Student: The target is a CARDB domain-containing protein from Methanosarcina, possibly just one domain of it: MTPDEGEYSSVSVEDIEVKSLSEEYSTPSSEGKGDVLNVTACIINADKADSSALLILFELKNTDSSEPSSSREVATKNVELDSIKGRSMLYQSVQLTVPGPGTYDIDVFVSEEGKTPSTGLGMVFLVGEEGEVGTF

The binder is a nanobody, numbered sequentially along its chain, and starts as: EVQLLESGGGEVQPGGSLRLSCAASGFTVSSNIMSWYRQAPGKQREWVSVIARAGHTFYAESVKGRFTISRDNAKNTLYLQMSSLRAEDTAVYYCAKNVSEDGPSNYNYWGQGTLVTVKP

Here is the predicted structure of the unmutated complex.
Amino acid sequence: MTPDEGEYSSVSVEDIEVKSLSEEYSTPSSEGKGDVLNVTACIINADKADSSALLILFELKNTDSSEPSSSREVATKNVELDSIKGRSMLYQSVQLTVPGPGTYDIDVFVSEEGKTPSTGLGMVFLVGEEGEVGTF
Amino acid sequence: EVQLLESGGGEVQPGGSLRLSCAASGFTVSSNIMSWYRQAPGKQREWVSVIARAGHTFYAESVKGRFTISRDNAKNTLYLQMSSLRAEDTAVYYCAKNVSEDGPSNYNYWGQGTLVTVKP
């Protein structure tokens, strides 16, 4: 029985921004720490009504690795939100660490309780030898 | 020390049901976002279901309507009730605790996994 599962969520990921935070933290090189990234997702509610409860999923993978896909996962973080007001947007950030230079893939999904989710958004980016972030 | 121990996997016929359990120690299940993930051979690990701290539940489209996530706070245990199982559900299923701390920690805590095999 799925009559309510046909209703699509009007909450979607509109944009992703990735920035390096390593230089801002003034963190001396701590062993195993690597570069710190701030990943910010812009989440919009296009409906007039406030949303139901939300889950935002951030998944980071190393796309250069020849390892099996399970070993390419670098980070997964989930964030819960009570609601986004109607016709409004919200920025949600998480911090993630990368082990070094390489090509990475960040995917962000939003799920609204009781609704069919909208499509998530993905972005491929580079981390350079000095921790700089470049997009394609 | 965070530990997660999955159980309940096994072989089942298409259309069958299984209930997976994840016994947690070192933290309180109801105070954390808890997840089930799965990984089929040769595929990336994918999320299956999440239960938020407040008890809201979320499902991947591929399992919505067939799987139910729940928790028993007295037993500090997370569950995944799987129904109407299909061959595509064959995977190792993992219980995971979300990292909720500020700062640059990269890791969810993961269990060892429990294998679910749906026979063709």

Where do they meet?

Tutor: Mostly along the target's strands. The binder's CDR2 covers target Ala53 to Leu55 and reaches Glu80 and Glu113. CDR1 touches target Asn78 and Glu80, while CDR3 lies against target Ala75, Lys77, Asn78 and Thr97. All structures and binding effects here are computed rather than measured.

Student: Each step changes the parent sequence, the best binder so far. What does G103D do in CDR3?

Tutor: The modelled interaction gets stronger, so Asp103 joins the parent sequence. Both residues hydrogen-bond to target Lys77 through their backbone, and binder Glu101 gains contact with target Val94. A negative charge near the lysine may help, as may a less flexible loop.

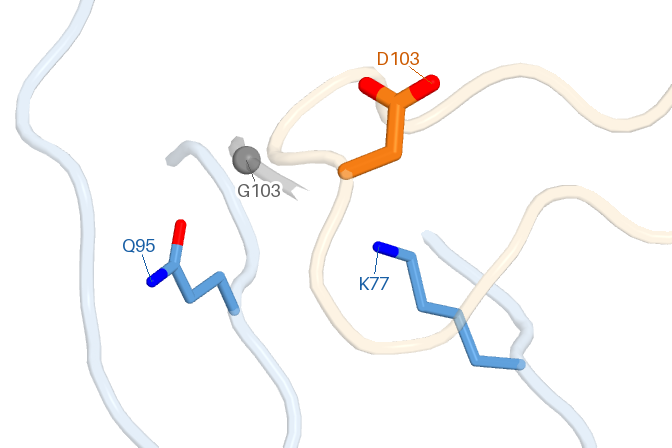
G103D, with the old side chain in gray, the new one in orange, and target Lys77 and Gln95 in blue. The close-ups each come from a single predicted structure, whose polar contacts are dashed; the description keeps to bonds found in a majority of the models.

Student: What about H56R in CDR2?

Tutor: It is predicted to destabilize the complex greatly. His56 rests against target Ala53 and Glu113 and hydrogen-bonds to the latter. With arginine, the binder cannot be placed reliably, so there are no new contacts to compare. Perhaps the longer side chain fits poorly.

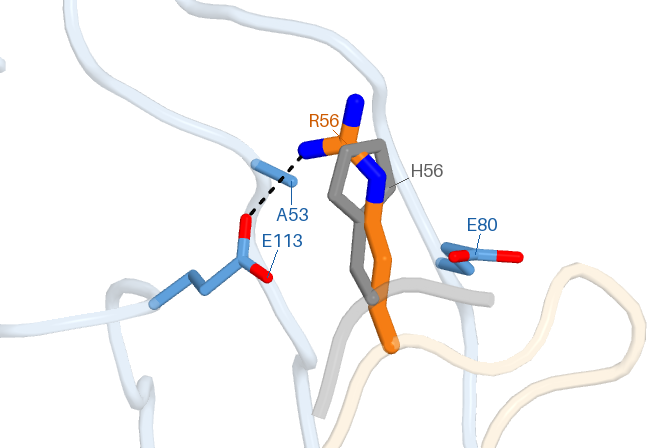
H56R with target Ala53, Glu80 and Glu113.

Student: And E101L in CDR3?

Tutor: The modelled interaction gets much weaker. Glu101 touches target Val79 and Val94 and shares a backbone hydrogen bond with target Gln95. Leucine might seem a natural partner for valines, but no dependable binding arrangement emerges, leaving the cause unclear.

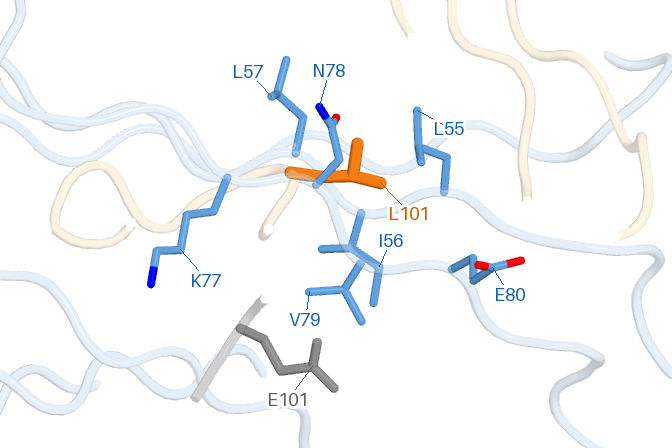
E101L laid onto the parent's pose, near target Leu55, Leu57 and Lys77 to Glu80.

Student: How does V50T in CDR2 fare?

Tutor: This change is predicted to stabilize the complex and is carried forward. Valine and threonine both sit against target Leu55. Threonine keeps the branched shape and adds a hydroxyl, which may suit partly polar surroundings, although no new hydrogen bond appears.

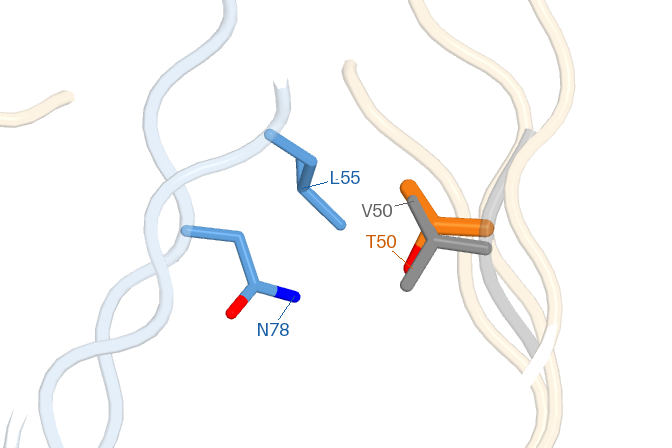
V50T beside target Leu55 and Asn78.

Student: With G103D+V50T as the parent sequence, what does V99L do in CDR3?

Tutor: The modelled interaction probably gets weaker, so leucine is not kept. Val99 leans on target Lys77, whereas leucine finds no consistent partner, and binder Ser105 loses its backbone hydrogen bond to that lysine. The extra bulk may shift the loop.

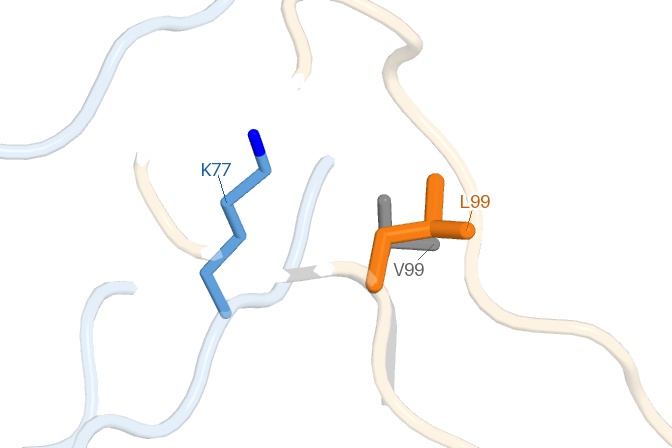
V99L beside target Lys77.

Student: What happens with E101H?

Tutor: A large destabilization is predicted. In this parent, Glu101 pairs its backbone with that of target Gln95, while the histidine variant has no trustworthy placement. Losing the negative charge, as leucine also does, could be responsible.

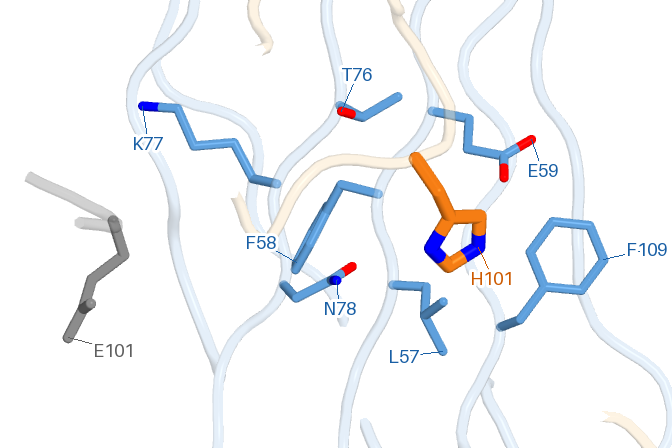
E101H laid onto the parent's pose, near target Leu57 to Glu59 and Thr76 to Asn78.

Student: And its neighbour, with S100W?

Tutor: The modelled interaction becomes far weaker. The backbone of Ser100 hydrogen-bonds to target Lys77. With tryptophan, the arrangement is too uncertain to interpret, though such a large ring may not fit where the loop runs close to the target.

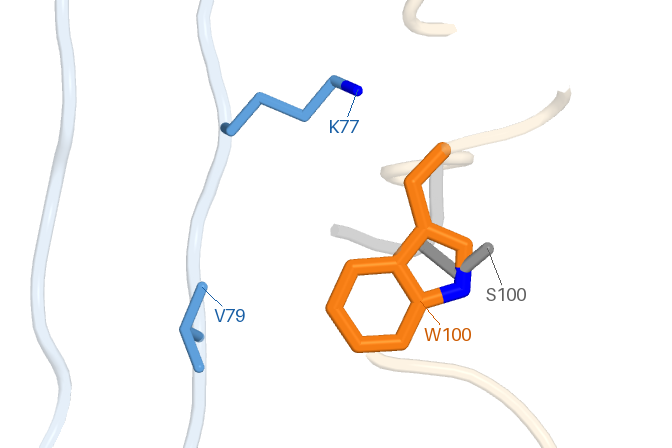
S100W laid onto the parent's pose, with target Lys77 and Val79.

Student: What if the next step restores glycine with D103G?

Tutor: That is predicted to destabilize the complex substantially, so Asp103 stays. The backbone bond to target Lys77 survives, and contacts even appear elsewhere, including a hydrogen bond from binder Asn98 to target Asn78. The contacts do not explain the loss, but it agrees with the earlier preference for aspartate.

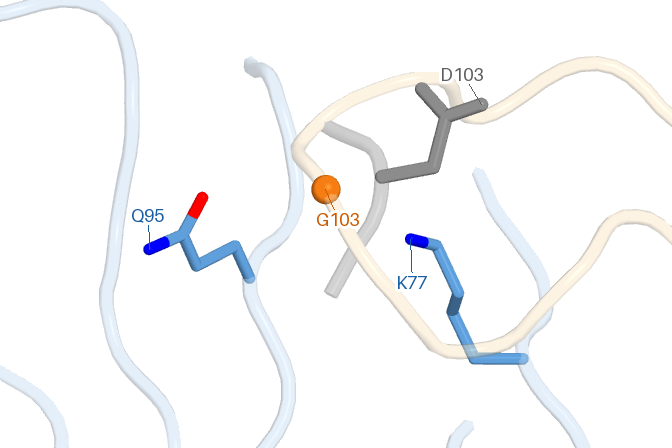
D103G with target Lys77 and Gln95.

Student: How about P104L, also in CDR3?

Tutor: The modelled interaction is essentially unchanged, and the parent sequence keeps proline. Pro104 has a backbone hydrogen bond to target Thr97, while leucine only grazes target Lys77. Binder Glu61 gains a hydrogen bond to target Tyr8 as binder Asn108 loses one to target Thr76, so the effects may cancel.

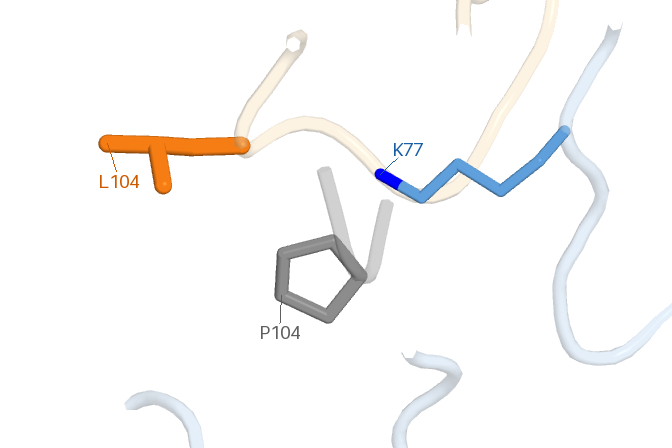
P104L near target Lys77, with the old binder laid onto the new pose.

Student: What does H56R do now that the binder carries Thr50?

Tutor: Again the modelled interaction gets much weaker. This time arginine touches target Ala53 and Glu113 and forms a salt bridge with the latter. However, binder Thr57 loses its backbone bond to that glutamate, and binder Arg53 no longer nestles against target Glu80. The salt bridge apparently cannot make up for disturbing its neighbours.

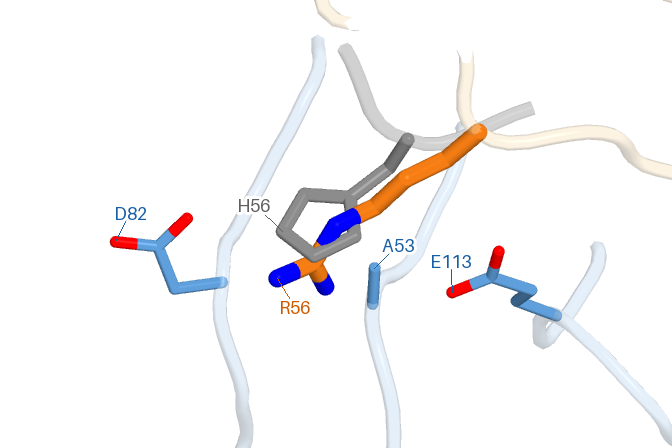
H56R with target Ala53, Asp82 and Glu113.

Student: Back in CDR3, what comes of E101I?

Tutor: It is predicted to destabilize the complex. Isoleucine contacts target Val79 and Val94, and its backbone pairs with target Asn78 instead of Gln95. Binder Asn108 also loses its bond to target Thr76. Leucine, histidine and isoleucine all fall short, suggesting that glutamate's charge or flexibility matters more than hydrophobic contact.

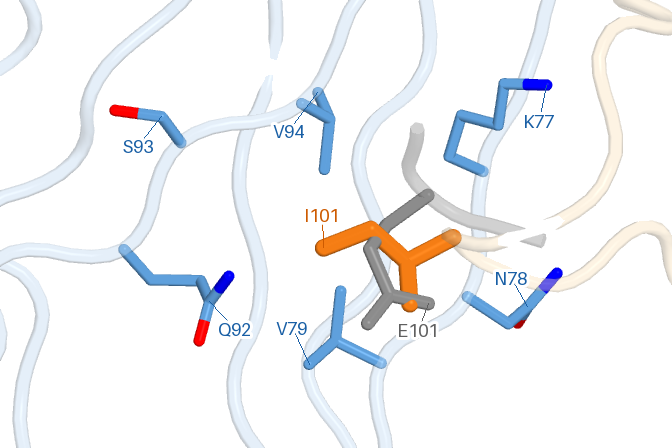
E101I with target Lys77 to Val79 and Gln92 to Val94.

Student: And I33H in CDR1?

Tutor: The modelled interaction weakens. Histidine touches target Asn78 and Glu80 just as isoleucine does, but binder Arg53 loses its salt bridge, backbone hydrogen bond and packing with that glutamate. Ile33 may help hold this pair in position.

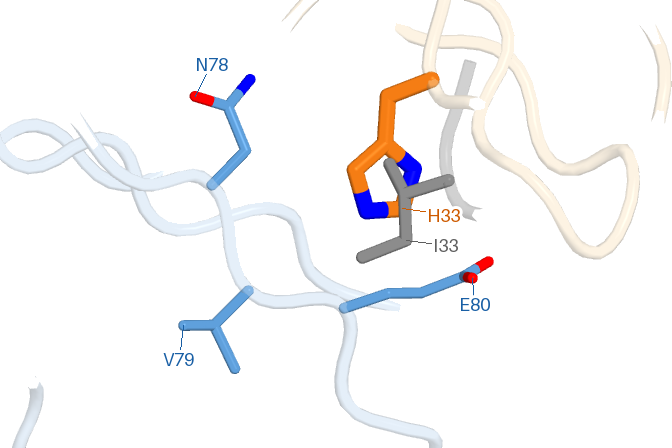
I33H beside target Asn78, Val79 and Glu80.

Student: What does V99P do in CDR3?

Tutor: The modelled interaction gets stronger, and Pro99 enters the parent sequence. Where valine touches target Lys77, proline rests on target Thr76 and hydrogen-bonds through its backbone to target Asn78. Binder Glu61 and Lys64 gain contacts with target Tyr8 and Gly114, respectively, while binder Asn98 lets go of target Asn78, and binder Asn106 of target Thr97. Proline's ring may fix the backbone in a shape that suits the target strand.

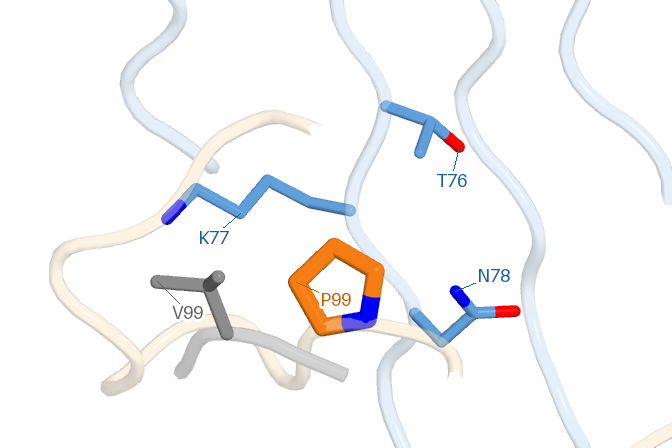
V99P with target Thr76, Lys77 and Asn78.

Student: From that parent, how does H56E fare?

Tutor: It is predicted to destabilize the complex severely. Glutamate still touches target Ala53 and Glu113, but lacks histidine's hydrogen bond and brings a negative charge near target Glu80. Binder Thr57 also loses its bond to target Glu113. Repulsion is plausible, yet arginine fares badly too, so histidine's shape and hydrogen bonding probably matter beyond charge.

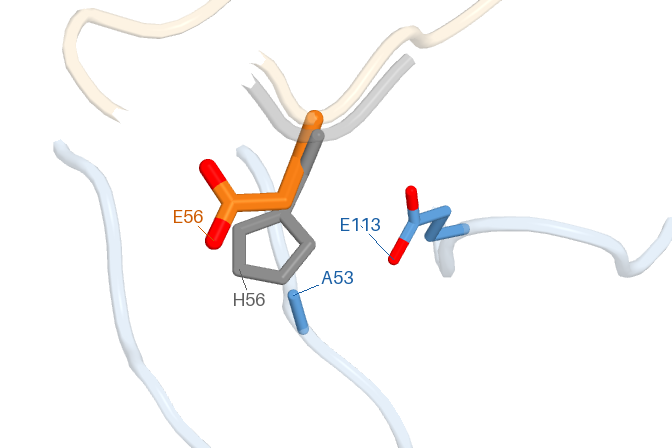
H56E beside target Ala53 and Glu113.

Student: What about N108A in CDR3?

Tutor: The modelled interaction gets far weaker. Asn108 only brushes target Glu73 and Thr76, and alanine still skims the latter, so direct contact explains little. Elsewhere, despite some gains, binder Pro99 loses a hydrogen bond to target Asn78, and framework packing on target Tyr8 and Gly114 disappears. Asn108 may support the loop's shape.

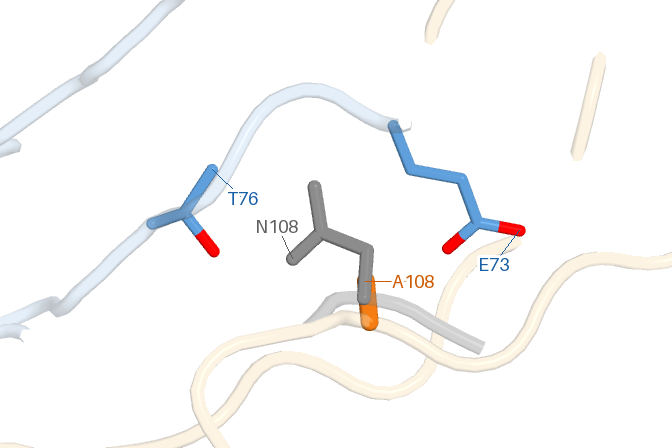
N108A with target Glu73 and Thr76.

Student: Which design comes out best overall?

Tutor: G103D+V50T+V99P, which has a confidently predicted interface and a much stronger modelled interaction than the start: EVQLLESGGGEVQPGGSLRLSCAASGFTVSSNIMSWYRQAPGKQREWVSTIARAGHTFYAESVKGRFTISRDNAKNTLYLQMSSLRAEDTAVYYCAKNPSEDDPSNYNYWGQGTLVTVKP

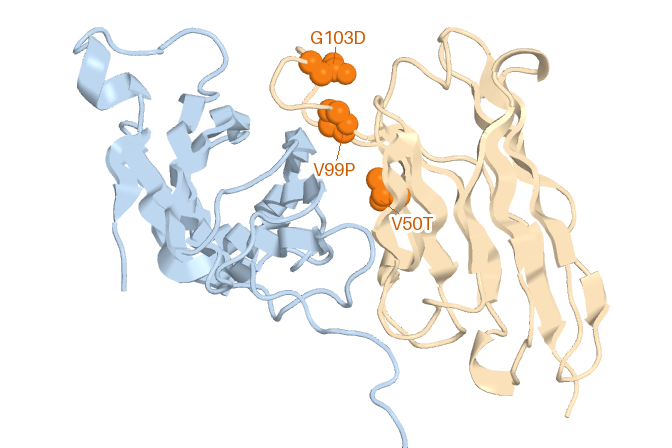
The whole final complex, with the target in pale blue, the binder in pale orange, and the G103D+V50T+V99P side chains as orange spheres.

Student: So what does this target want from a binder?

Tutor: The predictions favor a CDR3 whose backbone hydrogen-bonds along target Thr76 to Asn78, with rigid Pro99, small Ser100, acidic Glu101 and Asp103, and Asn108 retained. In CDR2, they favor compact, polar Thr50 against target Leu55, and His56 against target Ala53 and Glu113. Binder Arg53 pairs with target Glu80 beside aliphatic binder Ile33, and aromatic binder Phe58 spans target Ala53 to Leu55 and Ser111 to Glu113, although no step varies Arg53 or Phe58.

On the binder, the predictions argue against arginine or glutamate at 56, histidine at 33, tryptophan at 100, alanine at 108, probably leucine at 99, and removing the acids at 101 and 103. Above all, they favor side chains that preserve their neighbours' contacts, even over one that offers a new salt bridge.